# Reading a minibinder interface through its mutants

The target is a HIT domain-containing protein.

Target sequence: MQRETRDDGEGRQVRGPDGLQRLWTPHRMAYIKGENKPHGSGPDDGCPFCRAPQLSDPEGLVLARGKTAFALLNLYPYNSGHLMVCPYRHVADYTELNEDETAEIAALTQAGITALRSAYGAQGFNVGMNLGEAAGAGIAAHLHQHVVPRWGGDTNFMPIVGQTKVLPQLLGQTREQLVAHWPKS

Starting binder: GLTDEEFEELERLFFQGIEQHLREHGNININYAEMRAHVEKRAPEIVAKLTPKFFADLLIYFQAKWKEENQ

Predicted starting complex, target first:
């Protein structure tokens, strides 16, 4: 675990794209296995994005449920509040999204940005999808749009929490706060 | 750098803001801007040592800690 950065903050301990890729690697192996299944458009119980909406909102870390898409917290966030917006349908190809799905993914993304600004004072955002494995998608079989909040000077440690060790309680509180500040439709 | 005394003061101020919000609104979900204003007014020298990101992380942490201690 000695990547020359023991004294850095959480942001520096996650080294750019490579660090983010490695953070996702165990989940990517499980999801690649599910991605190889022959397909209809039905749910895939090995896919975390198919499974999350079948759980209660607290258990699935679900922030909002639309008609065709939903928003949830990333289980292994790059920054606190990192969320994703996904269609319910198990679909890998962005060009196969229908108009209702694309519109609702956009609307939920707007809502997530609004909630992150209100709840946590986020000053900037990285918004986007990694489409396909060549783009570094951890789960290429099910589309998910990342919304990663940013603050000026994201280099400080959070010395009390460490990286992700007490995530369940902190993720639970993050979900509650974002739900409380989620804009009304 | 925060000293132990500064961190204890920060905890008191975060809890104070949470408890005021609870009395006024019935929940602990005080937002960043309100908490930052509350703490900056009372301990500007401590807040000057905090990045905006660290402040946001502390808000998550102290809300979770308050809930655990007051459940």
């Amino acid at each position: 675990m000695q990547r020359e950065t023991r004294d850095d903050g959480e942001g520096r301990q996650v080294r750019g794209p490579d660090g983010l890729q490695r953070l996702w690697t165990p989940h990517r192996m499980a999801y690649i296995k599910g991605e190889n299944k022959p397909h209809g458009s039905g749910p895939d119980d090995g896919c975390p994005f198919c499974r999350a909406p079948q759980l209660s909102d607290p258990e699935g870390l679900v922030l909002a449920r639309g008609k065709t898409a939903f928003a949830l917290l990333n289980l292994y966030p790059y920054n606190s509040g990192h969320l994703m917006v996904c269609p319910y349908r198990h679909v890998a190809d962005y060009t196969e999204l229908n108009e209702d799905e694309t519109a609702e993914i956009a609307a939920l993304t707007q809502a997530g940005i609004t909630a992150l600004r209100s709840a946590y004072g986020a000053q900037g955002f990285n918004v986007g999808m990694n489409l396909g494995e060549a783009a570094g998608a951890g789960i290429a079989a099910h589309l998910h749009q990342h919304v990663v909040p940013r603050w000026g000077g994201d280099t400080n440690f959070m010395p009390i929490v460490g990286q992700t060790k007490v995530l369940p309680q902190l993720l639970g509180q993050t979900r509650e706060q974002l739900v409380a500040h989620w804009p009304k439709s | 750098g925060l000293t132990d005394e500064e961190f204890e003061e920060l905890e008191r101020l975060f809890f104070q803001g949470i408890e005021q919000h609870l009395r006024e609104h019935g929940n602990i979900n005080i937002n960043y801007a309100e908490m930052r204003a509350h703490v900056e007014k009372r301990a500007p020298e401590i807040v000057a040592k905090l990045t905006p990101k660290f402040f946001a992380d502390l808000l998550i942490y102290f809300q979770a800690k308050w809930k655990e201690e007051n459940q």

No affinity measurements support what follows; every structure and outcome is a prediction.

## Helix 4 and the surface around target W151 and Y120

The first mutant is I30L/A56K. Binder loop residue I30 hydrogen-bonds through its backbone to target Q177, and A56, in binder helix 4, rests against target W151. Predicted affinity stands far below that of the parent sequence, meaning the best design so far, which only an improvement replaces. No reliable pose emerges. A long, charged lysine may fit poorly against tryptophan, but either mutation could be responsible.

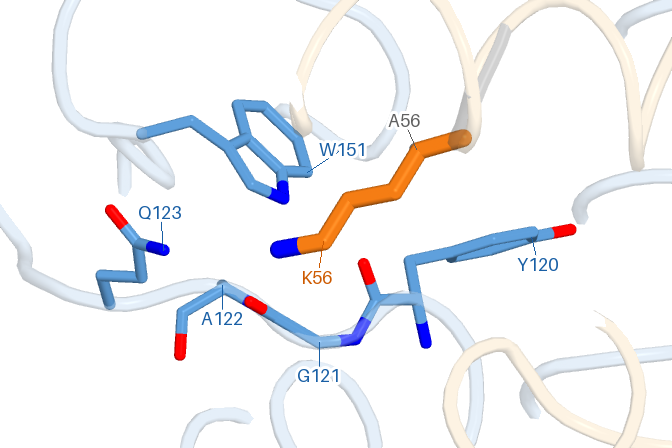
A56K overlaid on the parent's pose near target Y120 and W151, with the old side chain gray, the new one orange and target residues blue. These views use one predicted model apiece and draw its polar contacts as dashes; the text counts only contacts that most of the models share.

A56W changes only the alanine facing target W151. The computed result for binding is a loss relative to the parent sequence. Again the binder cannot be placed with confidence, suggesting too little room for a bulky ring.

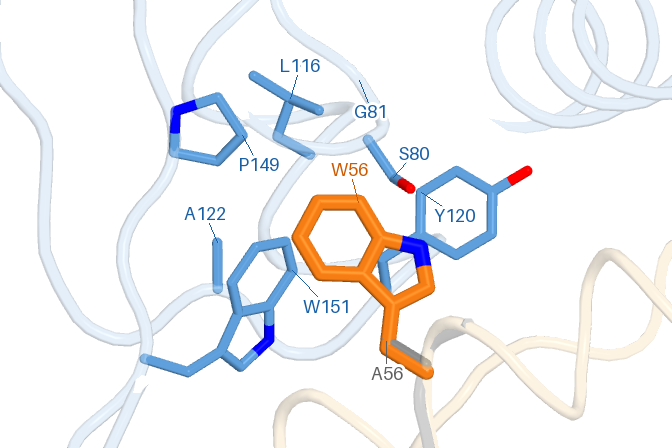
A56W overlaid on the parent's pose near target Y120 and W151.

Next comes Y32L/Q63N/K67A. Binder Y32, in helix 2, lies against target Y120 and G121. In helix 4, Q63 hydrogen-bonds to target Q173 and Q177, while K67 bonds to target Q173 and forms a salt bridge with target E176. This mutant is predicted to bind worse. The pose shifts, L32 loses target G121, and N63 and A67 give up those polar bonds. Shorter side chains probably cannot reach, though their effects are not separable.

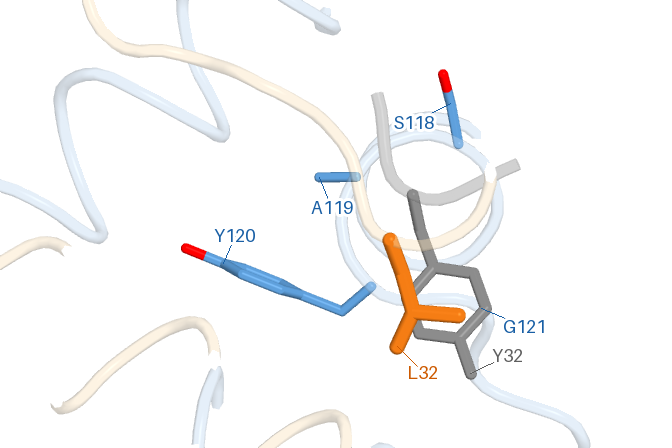
Y32L beside target A119, Y120 and G121.

K53R replaces a helix 4 lysine touching target N79, W151 and D154. Modelled affinity is level with the parent's. Arginine adds a hydrogen bond to target N79 and a salt bridge to target D154, but these may only repay the cost of shedding water.

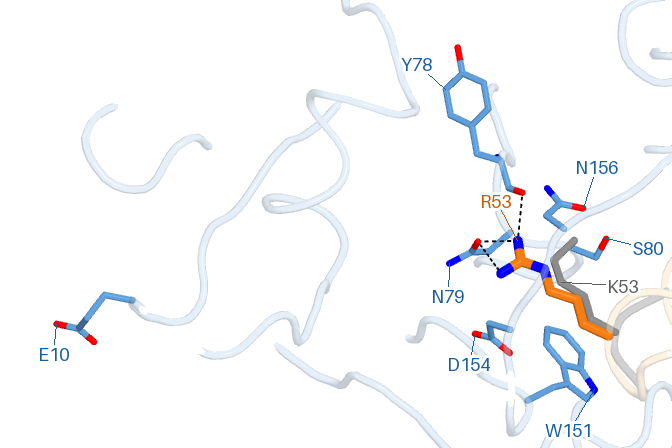
K53R beside target N79, W151 and D154.

A56L returns to the alanine on target W151. The prediction is a loss of binding. Leucine contacts target Y120 and W151, and the binder's loop gains contacts, but binder Y32 leaves target G121 and binder A64 leaves target Q173. The extra bulk may disturb how the helix sits.

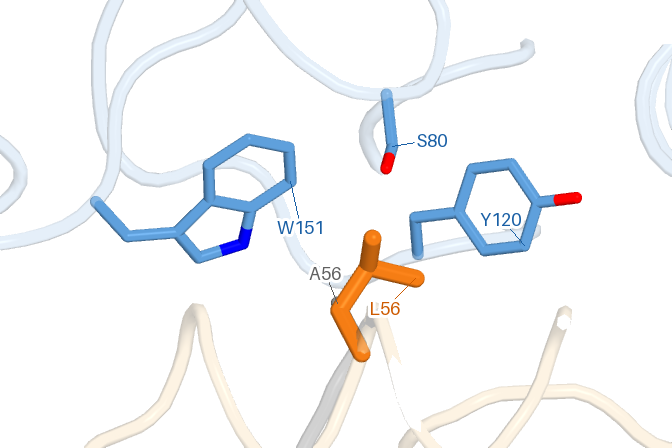
A56L near target Y120 and W151, with the parent overlaid on the mutant's pose.

## The loop before helix 2 and the interface rim

N31A trims a loop residue that only grazes target S118, A119, Q177 and H181. This mutant is expected to bind better and becomes the parent sequence. Alanine grazes the same residues, but the pose shifts: binder Y32 gains a backbone hydrogen bond with target S118, while binder A64 loses target Q173. A smaller side chain may let the backbones approach more easily.

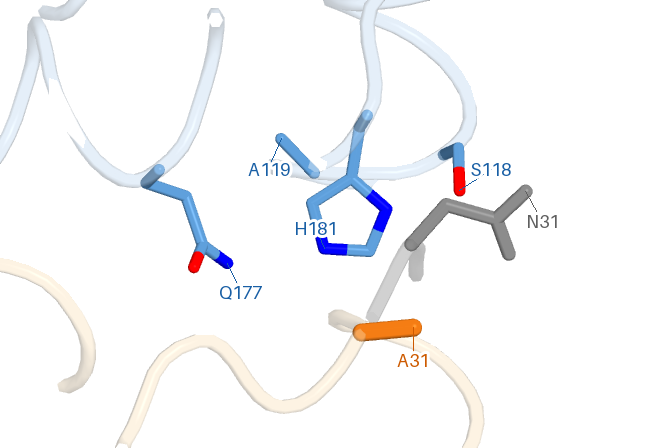
N31A beside target S118, A119, Q177 and H181.

In L2Y/Y61W, the binder's N-terminal L2 has no lasting contact, and Y61, in helix 4, leans on target V161. Predicted affinity matches the parent's, so neither mutation is kept. Y2 stays free and W61 meets target V166 and L170, apparently exchanging one hydrophobic patch for another.

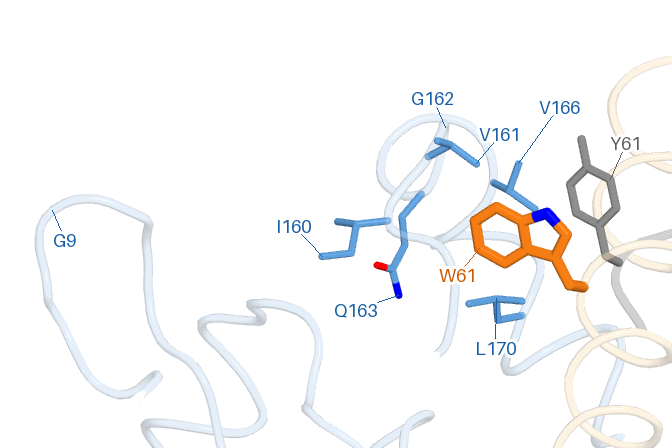
Y61W beside target V161, V166 and L170.

N29Y/F54Q follows. Binder loop residue N29 currently hydrogen-bonds to target Q173 and touches target Q177 and A180; F54, in helix 4, brushes target P159. The computed result is parity, and the parent stays. Y29 bonds to target E176 instead and Q54 meets target M158, but binder K67 loses its bond to target Q173. Gains and losses may cancel.

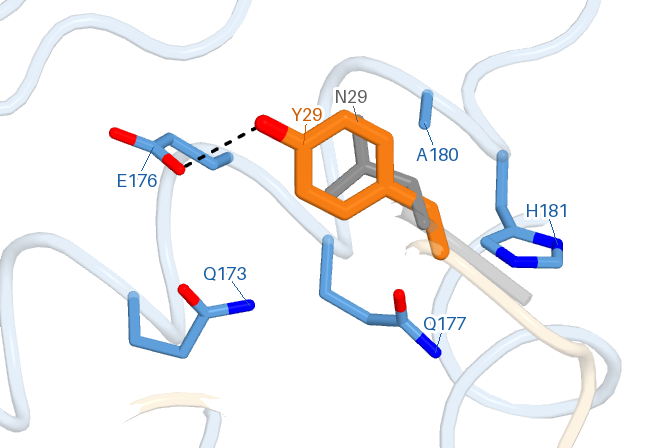
N29Y beside target Q173, E176, Q177 and A180.

K67R alters the lysine paired with target Q173 and E176. The mutant is predicted to bind about equally and is set aside. Arginine keeps the hydrogen bond without the salt bridge, suggesting that the bridge is not essential.

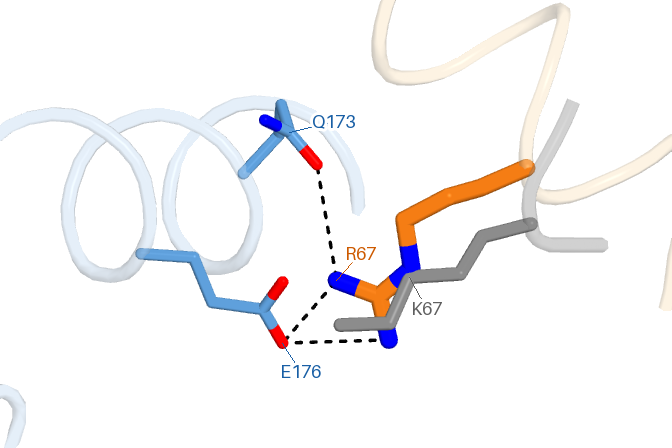
K67R beside target Q173 and E176.

K53R/A56V changes residues that both touch target W151, with A56 now also touching target Y120. Modelled affinity stands level with that of the parent sequence, which is retained. R53 hydrogen-bonds to target N79 and the backbone of target Y78, V56 keeps alanine's partners, and binder Y32 loses its bond to target S118. Valine seems small enough to be tolerated, at least alongside arginine.

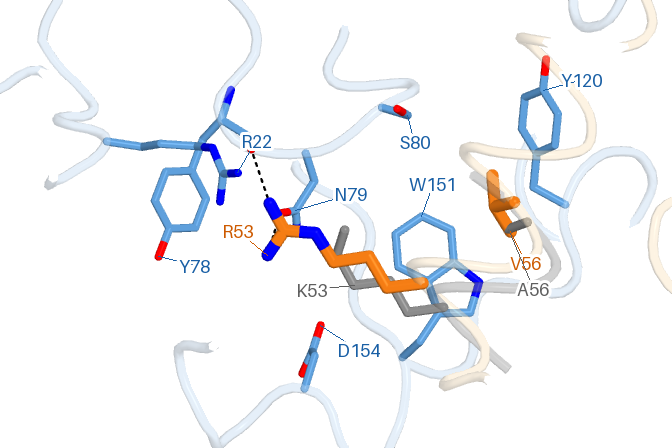
K53R/A56V beside target Y78, N79, Y120 and W151.

## The flank of helix 4 and its neighbours

In F7Y/I30V/F62L, neither F7 in helix 1 nor F62 in helix 4 steadily touches the target, while I30 makes its backbone bond to target Q177. The prediction is a large loss of binding, with no dependable pose. Interface contacts do not explain this; the binder's own packing may be disturbed.

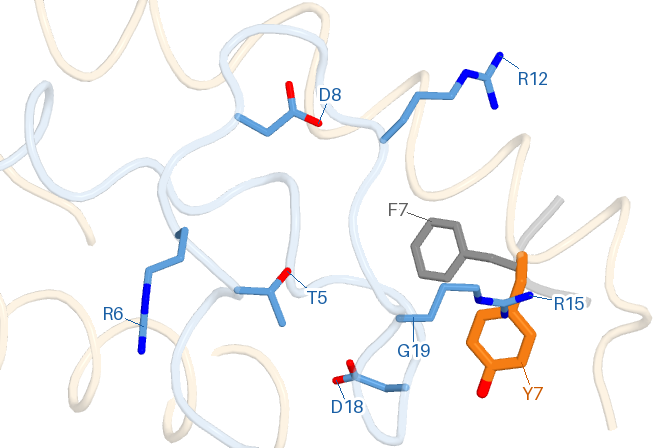
F7Y with target R6, D8 and R12.

L58E/L59K puts charges in helix 4, where L58 has no persistent target partner and L59 sits against target Y120. This mutant is expected to bind far worse, and its placement is uncertain. Lysine probably suits the aromatic surface less well than leucine, although L58E may also contribute.

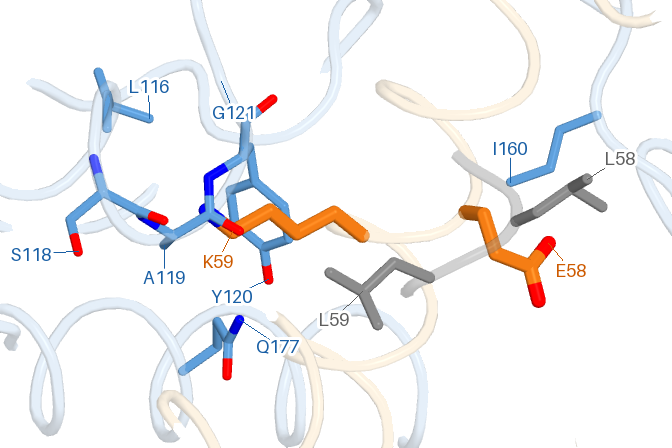
L58E/L59K overlaid on the parent's pose near target Y120 and I160.

L2N/L58V replaces leucines that lack stable target contacts. Predicted affinity falls far below the parent's. No trustworthy pose is available to explain why. Valine favors helices less than leucine does, which could matter, but L2N cannot be excluded.

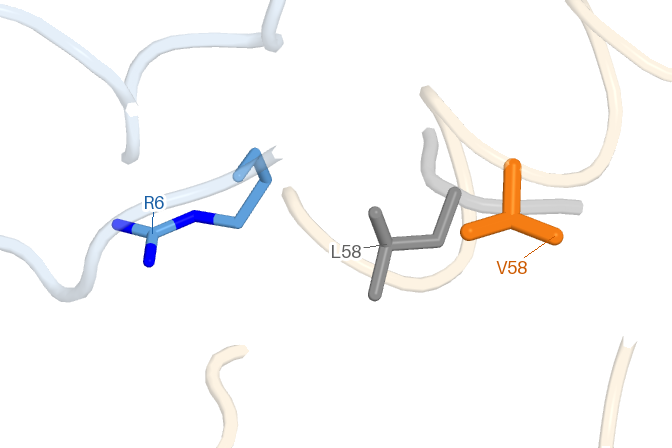
L58V overlaid on the parent's pose, with target R6.

I30Q/F54Y changes the loop residue bonded to target Q177 and the ring that brushes target P159. Computed binding shows a loss against the parent. Q30 preserves the backbone bond, but the pose shifts, Y54 has no steady partner, and binder Q63 loses its bond to target Q177. Every mutant altering I30 fares worse, hinting at a structural role, though none changes it alone.

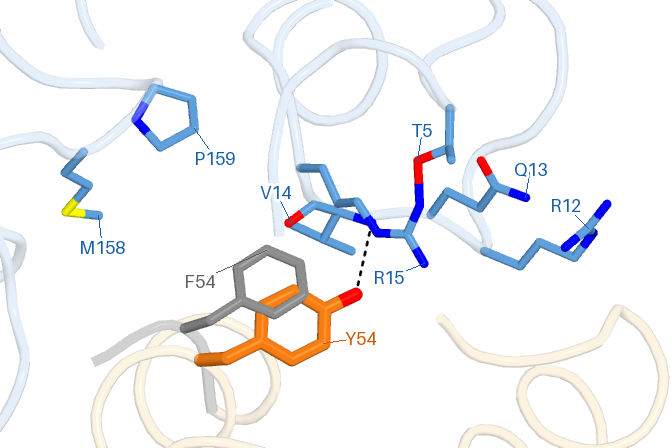
F54Y with target M158 and P159.

F54M/L58Y replaces that same ring near target P159 and the leucine at 58, which has no regular contact. The mutant is predicted to bind better, and both mutations join the parent sequence. M54 makes no lasting contact and Y58 only skims target L20, so direct contacts explain little. The benefit may come through a shifted pose, which returns binder A64 to target Q173.

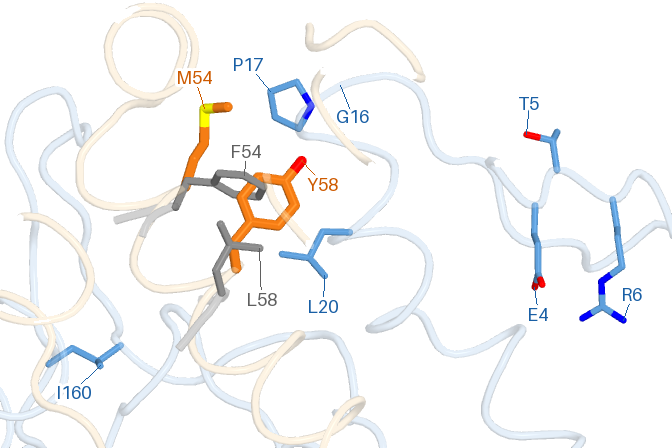
F54M/L58Y with target L20 and I160.

## The target helix carrying Q173

In N29H/Q63H/A64I, all three original residues contact target Q173, and N29 and Q63 also reach target Q177. Predicted affinity rises above the parent's, making this the new parent sequence. H29 hydrogen-bonds to target Q177 and lies against target E176 and A180, H63 keeps a bond to target Q173, and I64 covers target Q169 and Q173. As the pose shifts, binder E68 gains a bond to target Q169 and binder Y32 loses its backbone bond with target A119. Histidines combine flat surfaces with hydrogen bonding, and isoleucine plausibly fills space, but no single mutation can take the credit.

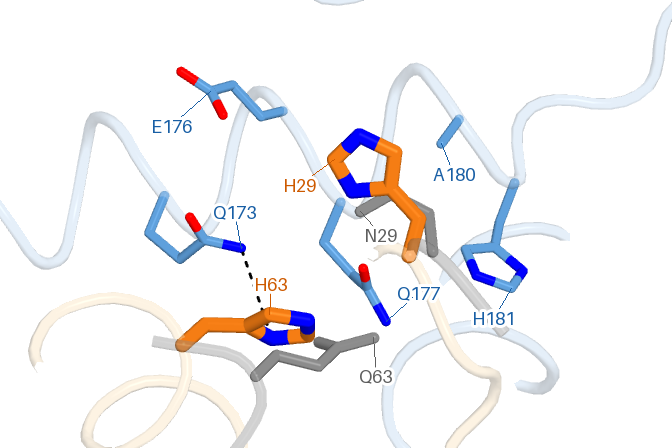
N29H/Q63H beside target Q173, E176, Q177 and A180.

A31S/K67L changes the alanine grazing target S118, A119 and H181 and the lysine bonded to target Q173 and E176. The modelled result is a large loss of binding. S31 keeps its light contacts, but L67 can form neither polar bond, and the shifted pose takes binder I60 off target L170 and Q173. Losing the lysine may loosen the helix, though serine could share the blame.

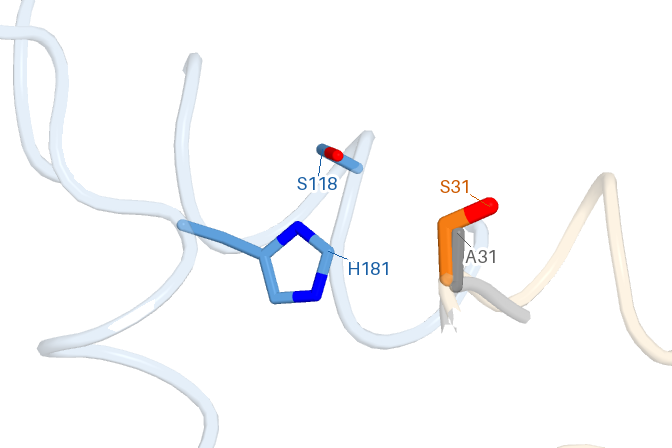
A31S beside target S118 and H181.

## The whole interface

The best design overall carries N29H/N31A/F54M/L58Y/Q63H/A64I. It has a confidently modelled interface and is predicted to bind far better than the starting binder.

Final sequence: GLTDEEFEELERLFFQGIEQHLREHGNIHIAYAEMRAHVEKRAPEIVAKLTPKMFADYLIYFHIKWKEENQ

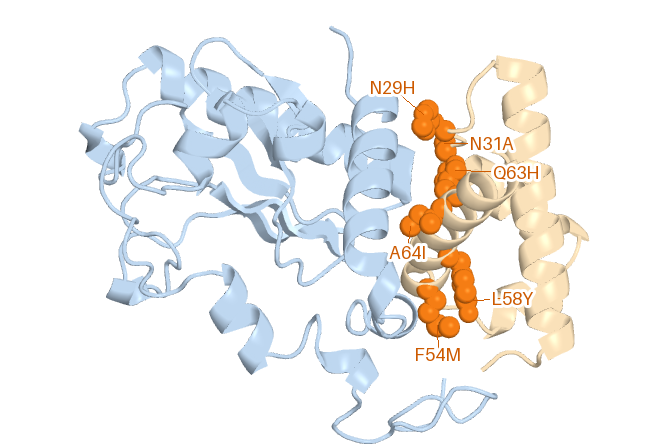
The final complex, with the target pale blue, the binder pale orange and side chains that differ from the start as orange spheres.

The predictions favor a binder whose helix 4 lays P52, a small A56 and hydrophobic L59 and I60 across target W151, Y120 and L170. Beside them, lysine or arginine serves at binder position 53, and binder D57 hydrogen-bonds to target S80. Along the target helix, they favor binder H29, H63 and I64 together, supported by E68 and a long hydrogen-bond donor at 67. Binder I30 and Y32 supply backbone bonds, with alanine preferred between them, and the binder's M54/Y58 pair appears to help indirectly.

They disfavor bulky residues at binder position 56, as well as combinations that put charges at 58 and 59, replace I30 or make 67 nonpolar. Even residues without target contacts need care, as L2N/L58V shows, and extra polar bonds alone do not guarantee better predicted binding.